Antibody variants against a charged surface of an Rrf2 family regulator

A surface rich in lysine and aspartate poses a difficult chemical problem. Its charges are well solvated, so a binder must replace the water it displaces with suitable partners while also fitting the uncharged side chains nearby. The Rrf2 family transcriptional regulator of Photobacterium damselae presents such a site, spread over loops and helices, and the binder examined here is an antibody Fv. Every structure and binding outcome described below is computed rather than measured.

Target sequence: MTGPQFIAINILIHISINKKITSRELAISTSSSVSYIEQILAVLKRDGYIKSSRGPGGGYTLNKDAKKIAIIQVLNSFNNKTLNKIEQEIYRSVYHNIKTLTLYDISQKIPSVCLEEILIN

Starting Fv: VH: QVQLQESGPGLVKPSQTLSLTCSFSGFSLGDTGYPYGWIRQPSGKGLEWLAYIIFGDLKYYNPSLKSRLTISKDTSKNQVSLKITSVTAADTAVYFCARGDVFFFDYWGQGTLVTVSS VL: DIQMTQSTSSLSASVGDRVTITCRASQRIGKYLAWYQQKPGKAVKLLIYYADSLESGVPSRFSGSGSGTDYTLTISSLQQEDFATYFCQQVYSLPLTFGQGTKLEIK

Predicted starting complex, target first:
Amino acid sequence: MTGPQFIAINILIHISINKKITSRELAISTSSSVSYIEQILAVLKRDGYIKSSRGPGGGYTLNKDAKKIAIIQVLNSFNNKTLNKIEQEIYRSVYHNIKTLTLYDISQKIPSVCLEEILIN
Amino acid sequence: QVQLQESGPGLVKPSQTLSLTCSFSGFSLGDTGYPYGWIRQPSGKGLEWLAYIIFGDLKYYNPSLKSRLTISKDTSKNQVSLKITSVTAADTAVYFCARGDVFFFDYWGQGTLVTVSS
Amino acid sequence: DIQMTQSTSSLSASVGDRVTITCRASQRIGKYLAWYQQKPGKAVKLLIYYADSLESGVPSRFSGSGSGTDYTLTISSLQQEDFATYFCQQVYSLPLTFGQGTKLEIK
């Protein structure tokens, strides 16, 4: 799992839990630049996981039920390079073992302490 | 609006190769990681999953048909294809293409009938 | 392979009836189950995903329930357009497998 893939899943978990969250709030919670977070959000929006929200403060919301967001698909959204044969076999083995895992499943297993970190600012 | 349309030969002789094509509109095959698959249904019977292509080029096949299946993707034509070698009368069915998450198929084609007969 | 069993192949019912269709998995599948509706000459339609979540655009008279190995689809008040064949599907592991189907017919 690469850095962008890991941050993308963190972003989706934060959005799922908070219902709506801004790019600035996500940058704080992930200790990343707003510019970097916005690059990742652009990919997530392109692939239909999130949408821009109207109303007070703006921000982002999920565009799908978390039960319909497969982690394997999110990981794939950040795979921009052609994989060689070795990389394909590694990804095949990893994805075979996580192919049914959803964003909802992960959000149910996150300790409440981690959830509270979003609210420190 | 996502739409899927199967195209196939209608009639195939035993021992030949059955080739099917699914054409997509309303989205691009190259832009997402959505899985695409083929499902068939013999007349008056249940549904059987045949193959899945996911994550660009990762391919999964129903082991009951083993090496007879080949799934492929052509992003320039926005098409997914299935080949079944060495067909018999048991391969007579309606063939569906579908798109879905790893959990379910939310978009299906109308199906195309393929008859294997002399 | 995970075998999905729909013990009833055919049900007769009248408009307005409450109908329950059952599906059993050969092992626990963690609510990774979908229900589909098939009518002759039409594309298969997803009704229920994740065992109990209603797909967008599906009437609220449809509901799903269950966990572990036992799952049900319920139609609370049967309508004329609901006469069809219903399939369950597990999406827990490959190969993906379907139940044999339950045909719902006019009494």

Residues are numbered sequentially along each chain, without an antibody numbering scheme. Antibody residues are labelled heavy or light, and all others belong to the target. Each variant is compared with the parent, the best design up to that point.

The first variant is heavy G33->T + heavy Y34->F, both in CDR-H1. The glycine grazes target Q73 and N76, while the tyrosine hydrogen-bonds to K64 and rests against Q73. Predicted binding is essentially unchanged, and the parent stays. Threonine makes the same faint contacts as glycine, and phenylalanine, lacking the hydroxyl, loses the hydrogen bond. New packing elsewhere, including heavy V102 against Q73, may compensate.

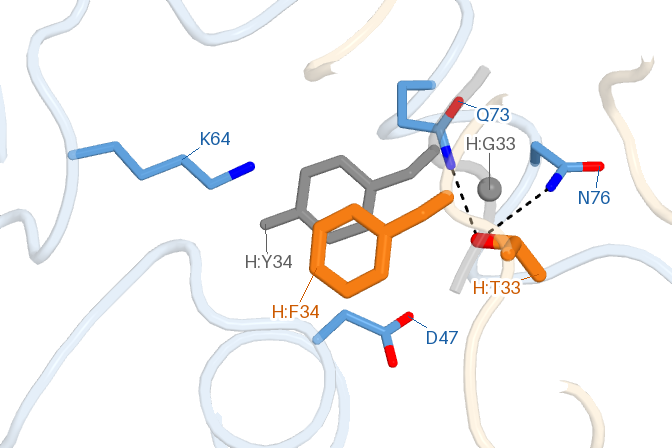
Heavy G33->T + heavy Y34->F beside target D47, K64, Q73 and N76, with old side chains in gray, new ones in orange and target residues in blue. In every panel, a dashed line is a polar contact in that particular model; a bond that most other predictions lack is treated as absent in the text.

Heavy F55->V + light Y50->E replaces two aromatic residues. The CDR-H2 phenylalanine lies against target N76 and Y95, and the CDR-L2 tyrosine contacts K67 and Y104 and hydrogen-bonds to D105. The pair is predicted to destabilize the complex severely, and no reliable pose emerges. Valine may be too small to fill the ring's place, and glutamate may be repelled by D105, but their effects cannot be separated.

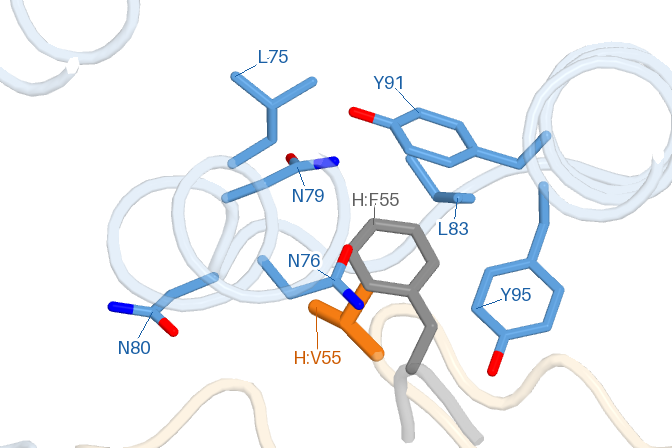
Heavy F55->V among target L75, N76, N79, N80, L83, Y91 and Y95.

In light Y32->W + light D52->Y, the original CDR-L1 tyrosine rests on target T100 and hydrogen-bonds to D105, and the CDR-L2 aspartate forms a salt bridge with K67. By the model, this variant is far less likely to bind. Its placement is uncertain, though a lost charge pair and the bulk of two larger side chains are plausible causes.

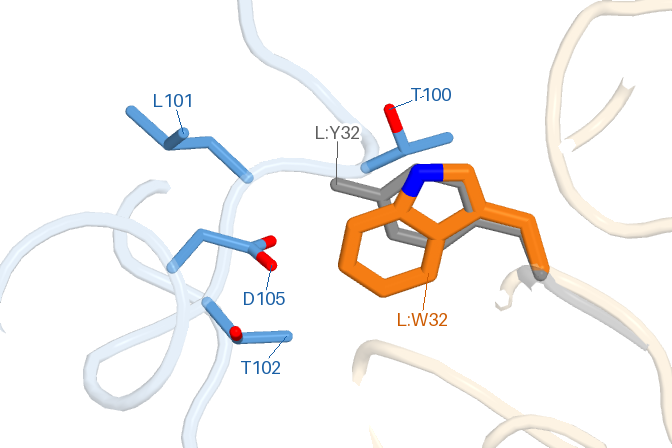
Light Y32->W, overlaid on the parent's pose, with target T100, L101, T102 and D105.

Heavy F104->K + light Y50->E alters a CDR-H3 residue with no persistent target contact, along with the tyrosine that meets K67, Y104 and D105. Binding is predicted to weaken greatly, and the model settles on no clear arrangement. Suspicion falls on the glutamate, which two poor variants now share, although lysine could also disturb packing within the antibody.

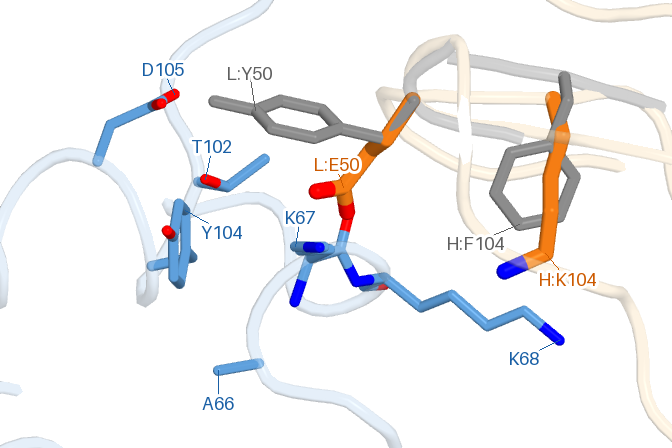
Heavy F104->K + light Y50->E, superimposed on the parent's pose, near target K67, K68, Y104 and D105.

Heavy G33->A + light Y32->N adds a methyl group beside target Q73 and N76 and replaces the tyrosine that engages T100 and D105. The variant is predicted to bind much more weakly. Without a dependable structure the reason is conjectural, but asparagine may be too short to span those two partners of the tyrosine.

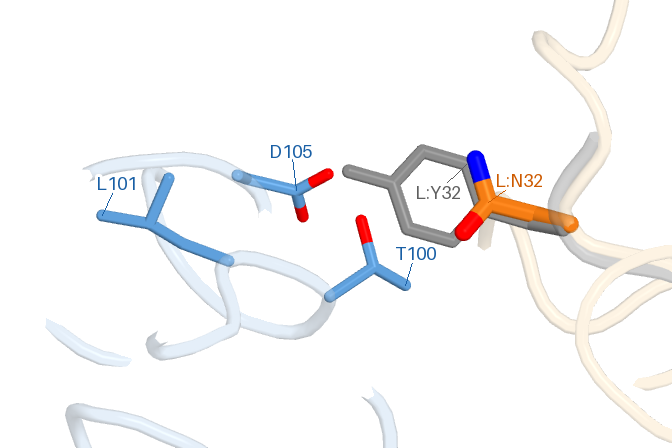
Light Y32->N with target T100, L101 and D105.

Heavy G33->V + light Y49->N changes the same glycine and a framework tyrosine, which hydrogen-bonds to target D65 and lies along D65, K67 and K68. These mutations are predicted to destabilize the complex, and the new contacts cannot be assigned. Threonine, similar in shape to valine, is tolerated at heavy position 33 in the first variant, so loss of the tyrosine seems the likelier cause.

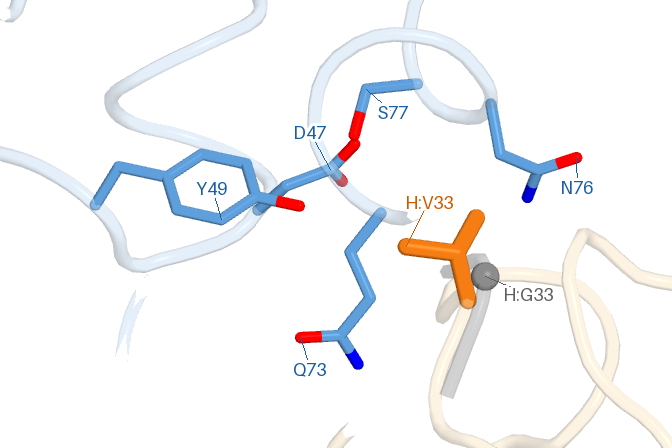
Heavy G33->V, placed on the parent's pose, with target D47, Y49, Q73, N76 and S77.

Heavy L58->Q + heavy K59->D concerns two CDR-H2 neighbours of target R92, which the leucine packs against and the lysine holds through a backbone hydrogen bond. The model finds binding about equally likely, so neither mutation is kept. Aspartate preserves the backbone bond and adds a salt bridge to R92, while glutamine only brushes L83, Q88, Y91 and R92. The added attraction may be offset by poorer packing.

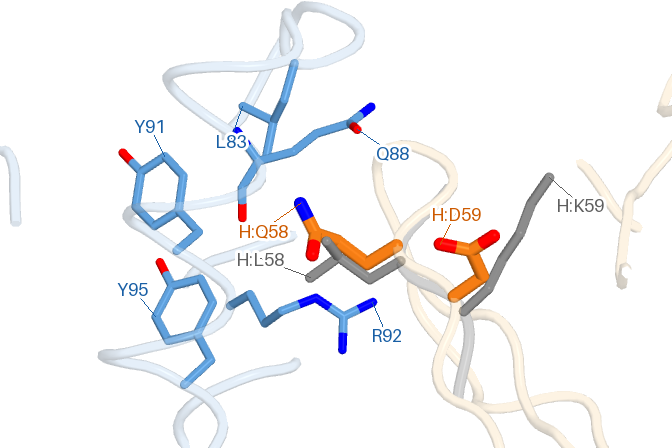
Heavy L58->Q + heavy K59->D beside target L83, Q88, Y91, R92 and Y95.

Light E55->H replaces a CDR-L2 glutamate that forms a salt bridge with target K68. This single mutation is predicted to weaken binding sharply, leaving no trustworthy pose. Histidine is mostly uncharged at neutral pH, which suggests that the lysine needs a negative partner here.

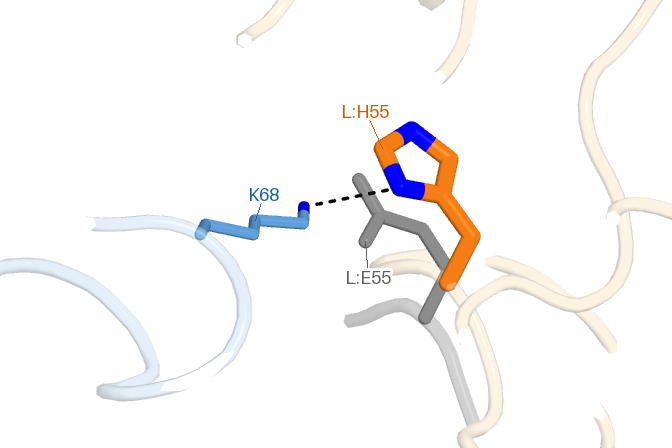
Light E55->H and target K68.

Heavy D31->K + light Y32->R introduces two positive charges. The CDR-H1 aspartate has no consistent partner, whereas the tyrosine contacts target T100 and D105. The variant is predicted to bind more tightly and becomes the parent. Arginine forms a salt bridge with D105 and a hydrogen bond to the T100 backbone. Lysine makes a backbone hydrogen bond with Q73, although it approaches the like charge of R46. Elsewhere, heavy D106 pairs with K68. Arginine's reach and charge, a combination that tryptophan and asparagine lack, offer a likely explanation, but either mutation could contribute.

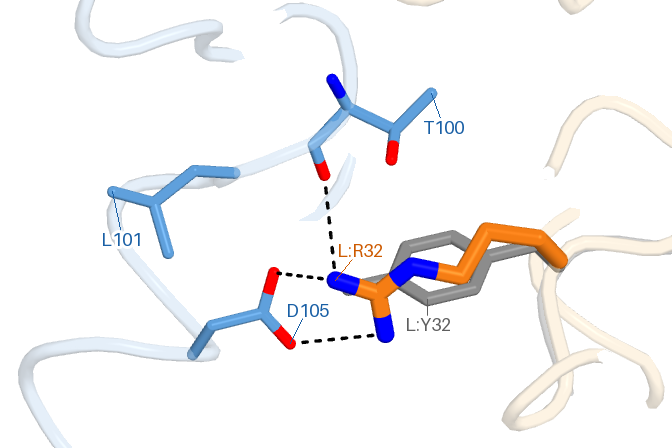
Light Y32->R with target T100, L101 and D105.

In heavy L58->F + light D52->I, the outgoing leucine sits against target Q88, Y91 and R92, and the aspartate pairs with K67. The model makes this variant less likely to bind. Phenylalanine packs against Y91, R92 and Y95, but isoleucine finds no lasting contact. The missing salt bridge is a reasonable explanation, consistent with the earlier variant carrying tyrosine at light position 52.

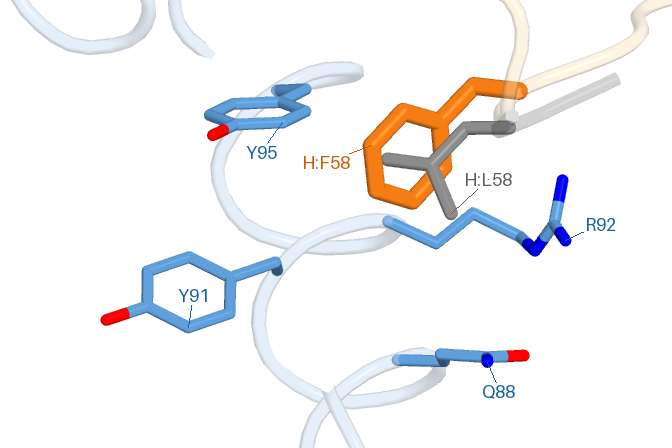
Heavy L58->F beside target Q88, Y91, R92 and Y95.

Light S93->G + light P95->T lies in CDR-L3, where the serine only skims target K99 and the proline makes no regular contact. Together they are predicted to stabilize the complex, and both are carried forward. Light G93 and light V91 now form backbone hydrogen bonds with K99, and light L94 gains packing against target Y95. The threonine itself does not engage the target. Greater backbone freedom, from either mutation or both, may let the loop fit more closely.

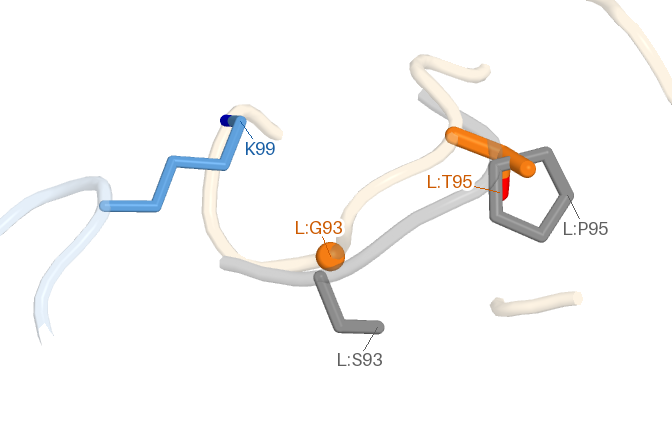
Light S93->G + light P95->T with target K99.

Heavy F55->W + heavy V102->H enlarges two packing residues. The phenylalanine touches target I72, N76 and Y95, and the CDR-H3 valine touches K68, A70, T100 and T102. The predicted stability of the complex scarcely moves, and the parent is retained. Tryptophan exchanges Y95 for L83 and Y91, while histidine keeps the valine's partners except K68. Gains and losses appear to balance.

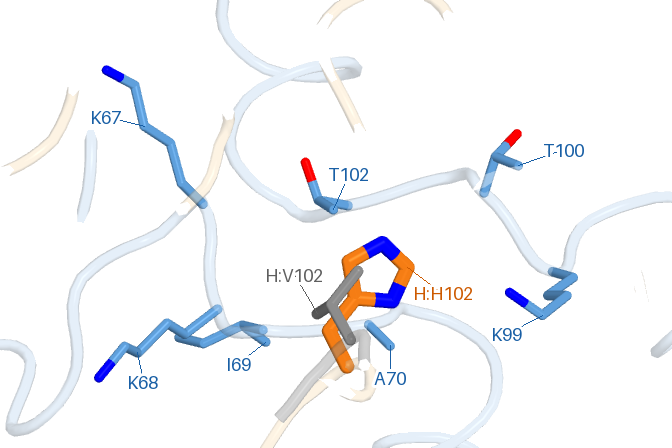
Heavy V102->H among target K67, K68, I69, A70, K99, T100 and T102.

Light R32->Y + light Y49->D removes the arginine holding target T100 and D105 and the framework tyrosine lying along D65, K67 and K68. Much weaker binding is predicted, with a shift in pose. The restored tyrosine contacts T100 but cannot form the salt bridge. Aspartate pairs with K68 yet loses the ring's broad contact, and heavy D101 and heavy V102 no longer pack against that lysine. The new charge pair apparently cannot repay these losses.

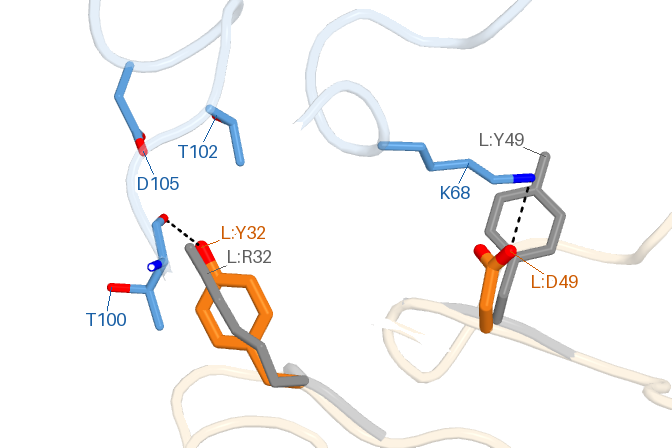
Light R32->Y + light Y49->D, with the parent overlaid on the variant's pose, near target K68, T100, T102 and D105.

Heavy F103->L changes a CDR-H3 ring that rests against target Y95 and K99. The mutation is predicted to strengthen binding and joins the parent. Leucine has only glancing contact with those residues, so its own interactions do not explain the result. In CDR-H2, however, heavy F55 gains packing with Y91, and heavy G56 and heavy L58 engage Q88, while in CDR-H3 heavy V102 loses A70. The smaller side chain may allow the neighbouring loop to seat better.

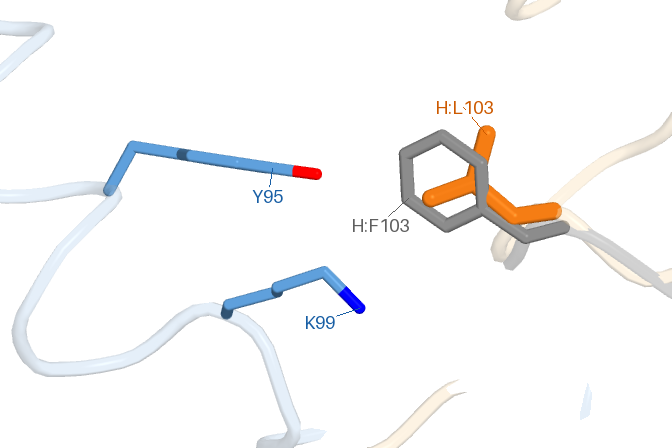
Heavy F103->L with target Y95 and K99.

Heavy L103->F + light L94->S replaces that loosely contacting leucine and a second one, in CDR-L3, that lies against target Y95 and H96. The variant is predicted to bind more weakly and is set aside. Phenylalanine again packs against Y95 and K99, whereas serine hardly reaches H96 and K99. Reversing the preceding mutation could account for the decline, and the lost light-chain packing may add to it.

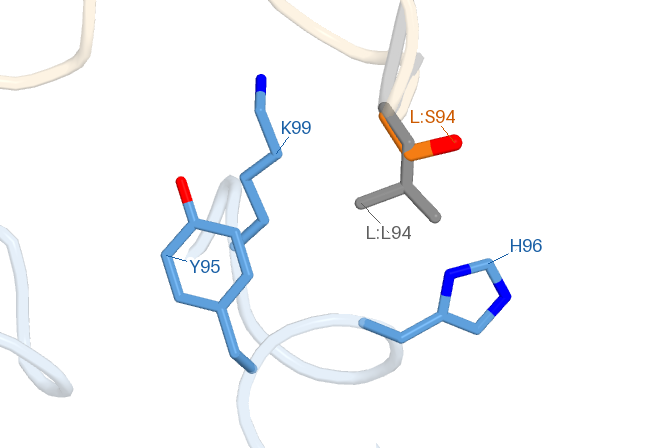
Light L94->S beside target Y95, H96 and K99.

The best design overall therefore carries heavy D31->K + heavy F103->L + light Y32->R + light S93->G + light P95->T. It is predicted to bind far more tightly than the starting Fv, and its interface is modelled with confidence.

Final Fv: VH: QVQLQESGPGLVKPSQTLSLTCSFSGFSLGKTGYPYGWIRQPSGKGLEWLAYIIFGDLKYYNPSLKSRLTISKDTSKNQVSLKITSVTAADTAVYFCARGDVLFFDYWGQGTLVTVSS VL: DIQMTQSTSSLSASVGDRVTITCRASQRIGKRLAWYQQKPGKAVKLLIYYADSLESGVPSRFSGSGSGTDYTLTISSLQQEDFATYFCQQVYGLTLTFGQGTKLEIK

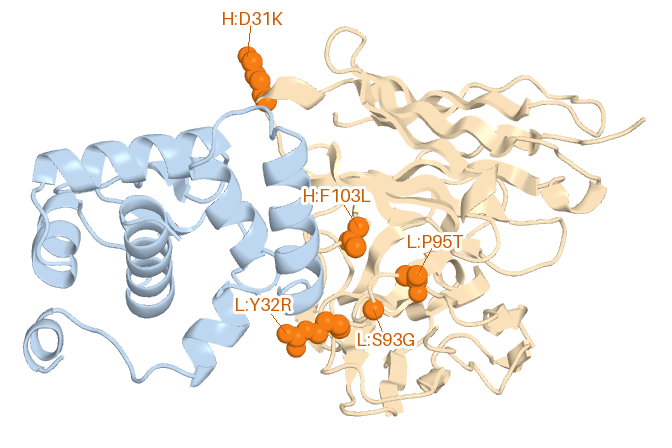
The whole final complex, with the target in pale blue, the antibody in pale orange and side chains that differ from the start as orange spheres.

The predictions favor a binder that answers each of the site's main charges locally. Carboxylates at heavy D101, light D52 and light E55 meet target K64, K67 and K68 respectively, with heavy D106 also serving K68, and the evidence is most direct for light E55. A long cation at light position 32 meets D105. Tyrosines at light positions 49 and 50 supply both broad packing and hydrogen bonds to the target's aspartates.

Along the helices, the predictions favor an aromatic ring at heavy position 55, hydrophobic side chains at heavy position 58 and light position 94, and leucine over phenylalanine at heavy position 103. Light G93 with light T95 appears to help the CDR-L3 backbone reach K99. The changes to avoid, as modelled, are neutralizing the CDR-L2 acids and trading the interface tyrosines for small polar or acidic residues, although most of these occur only in paired mutations. An added salt bridge is not expected to help reliably when it comes at the expense of packing.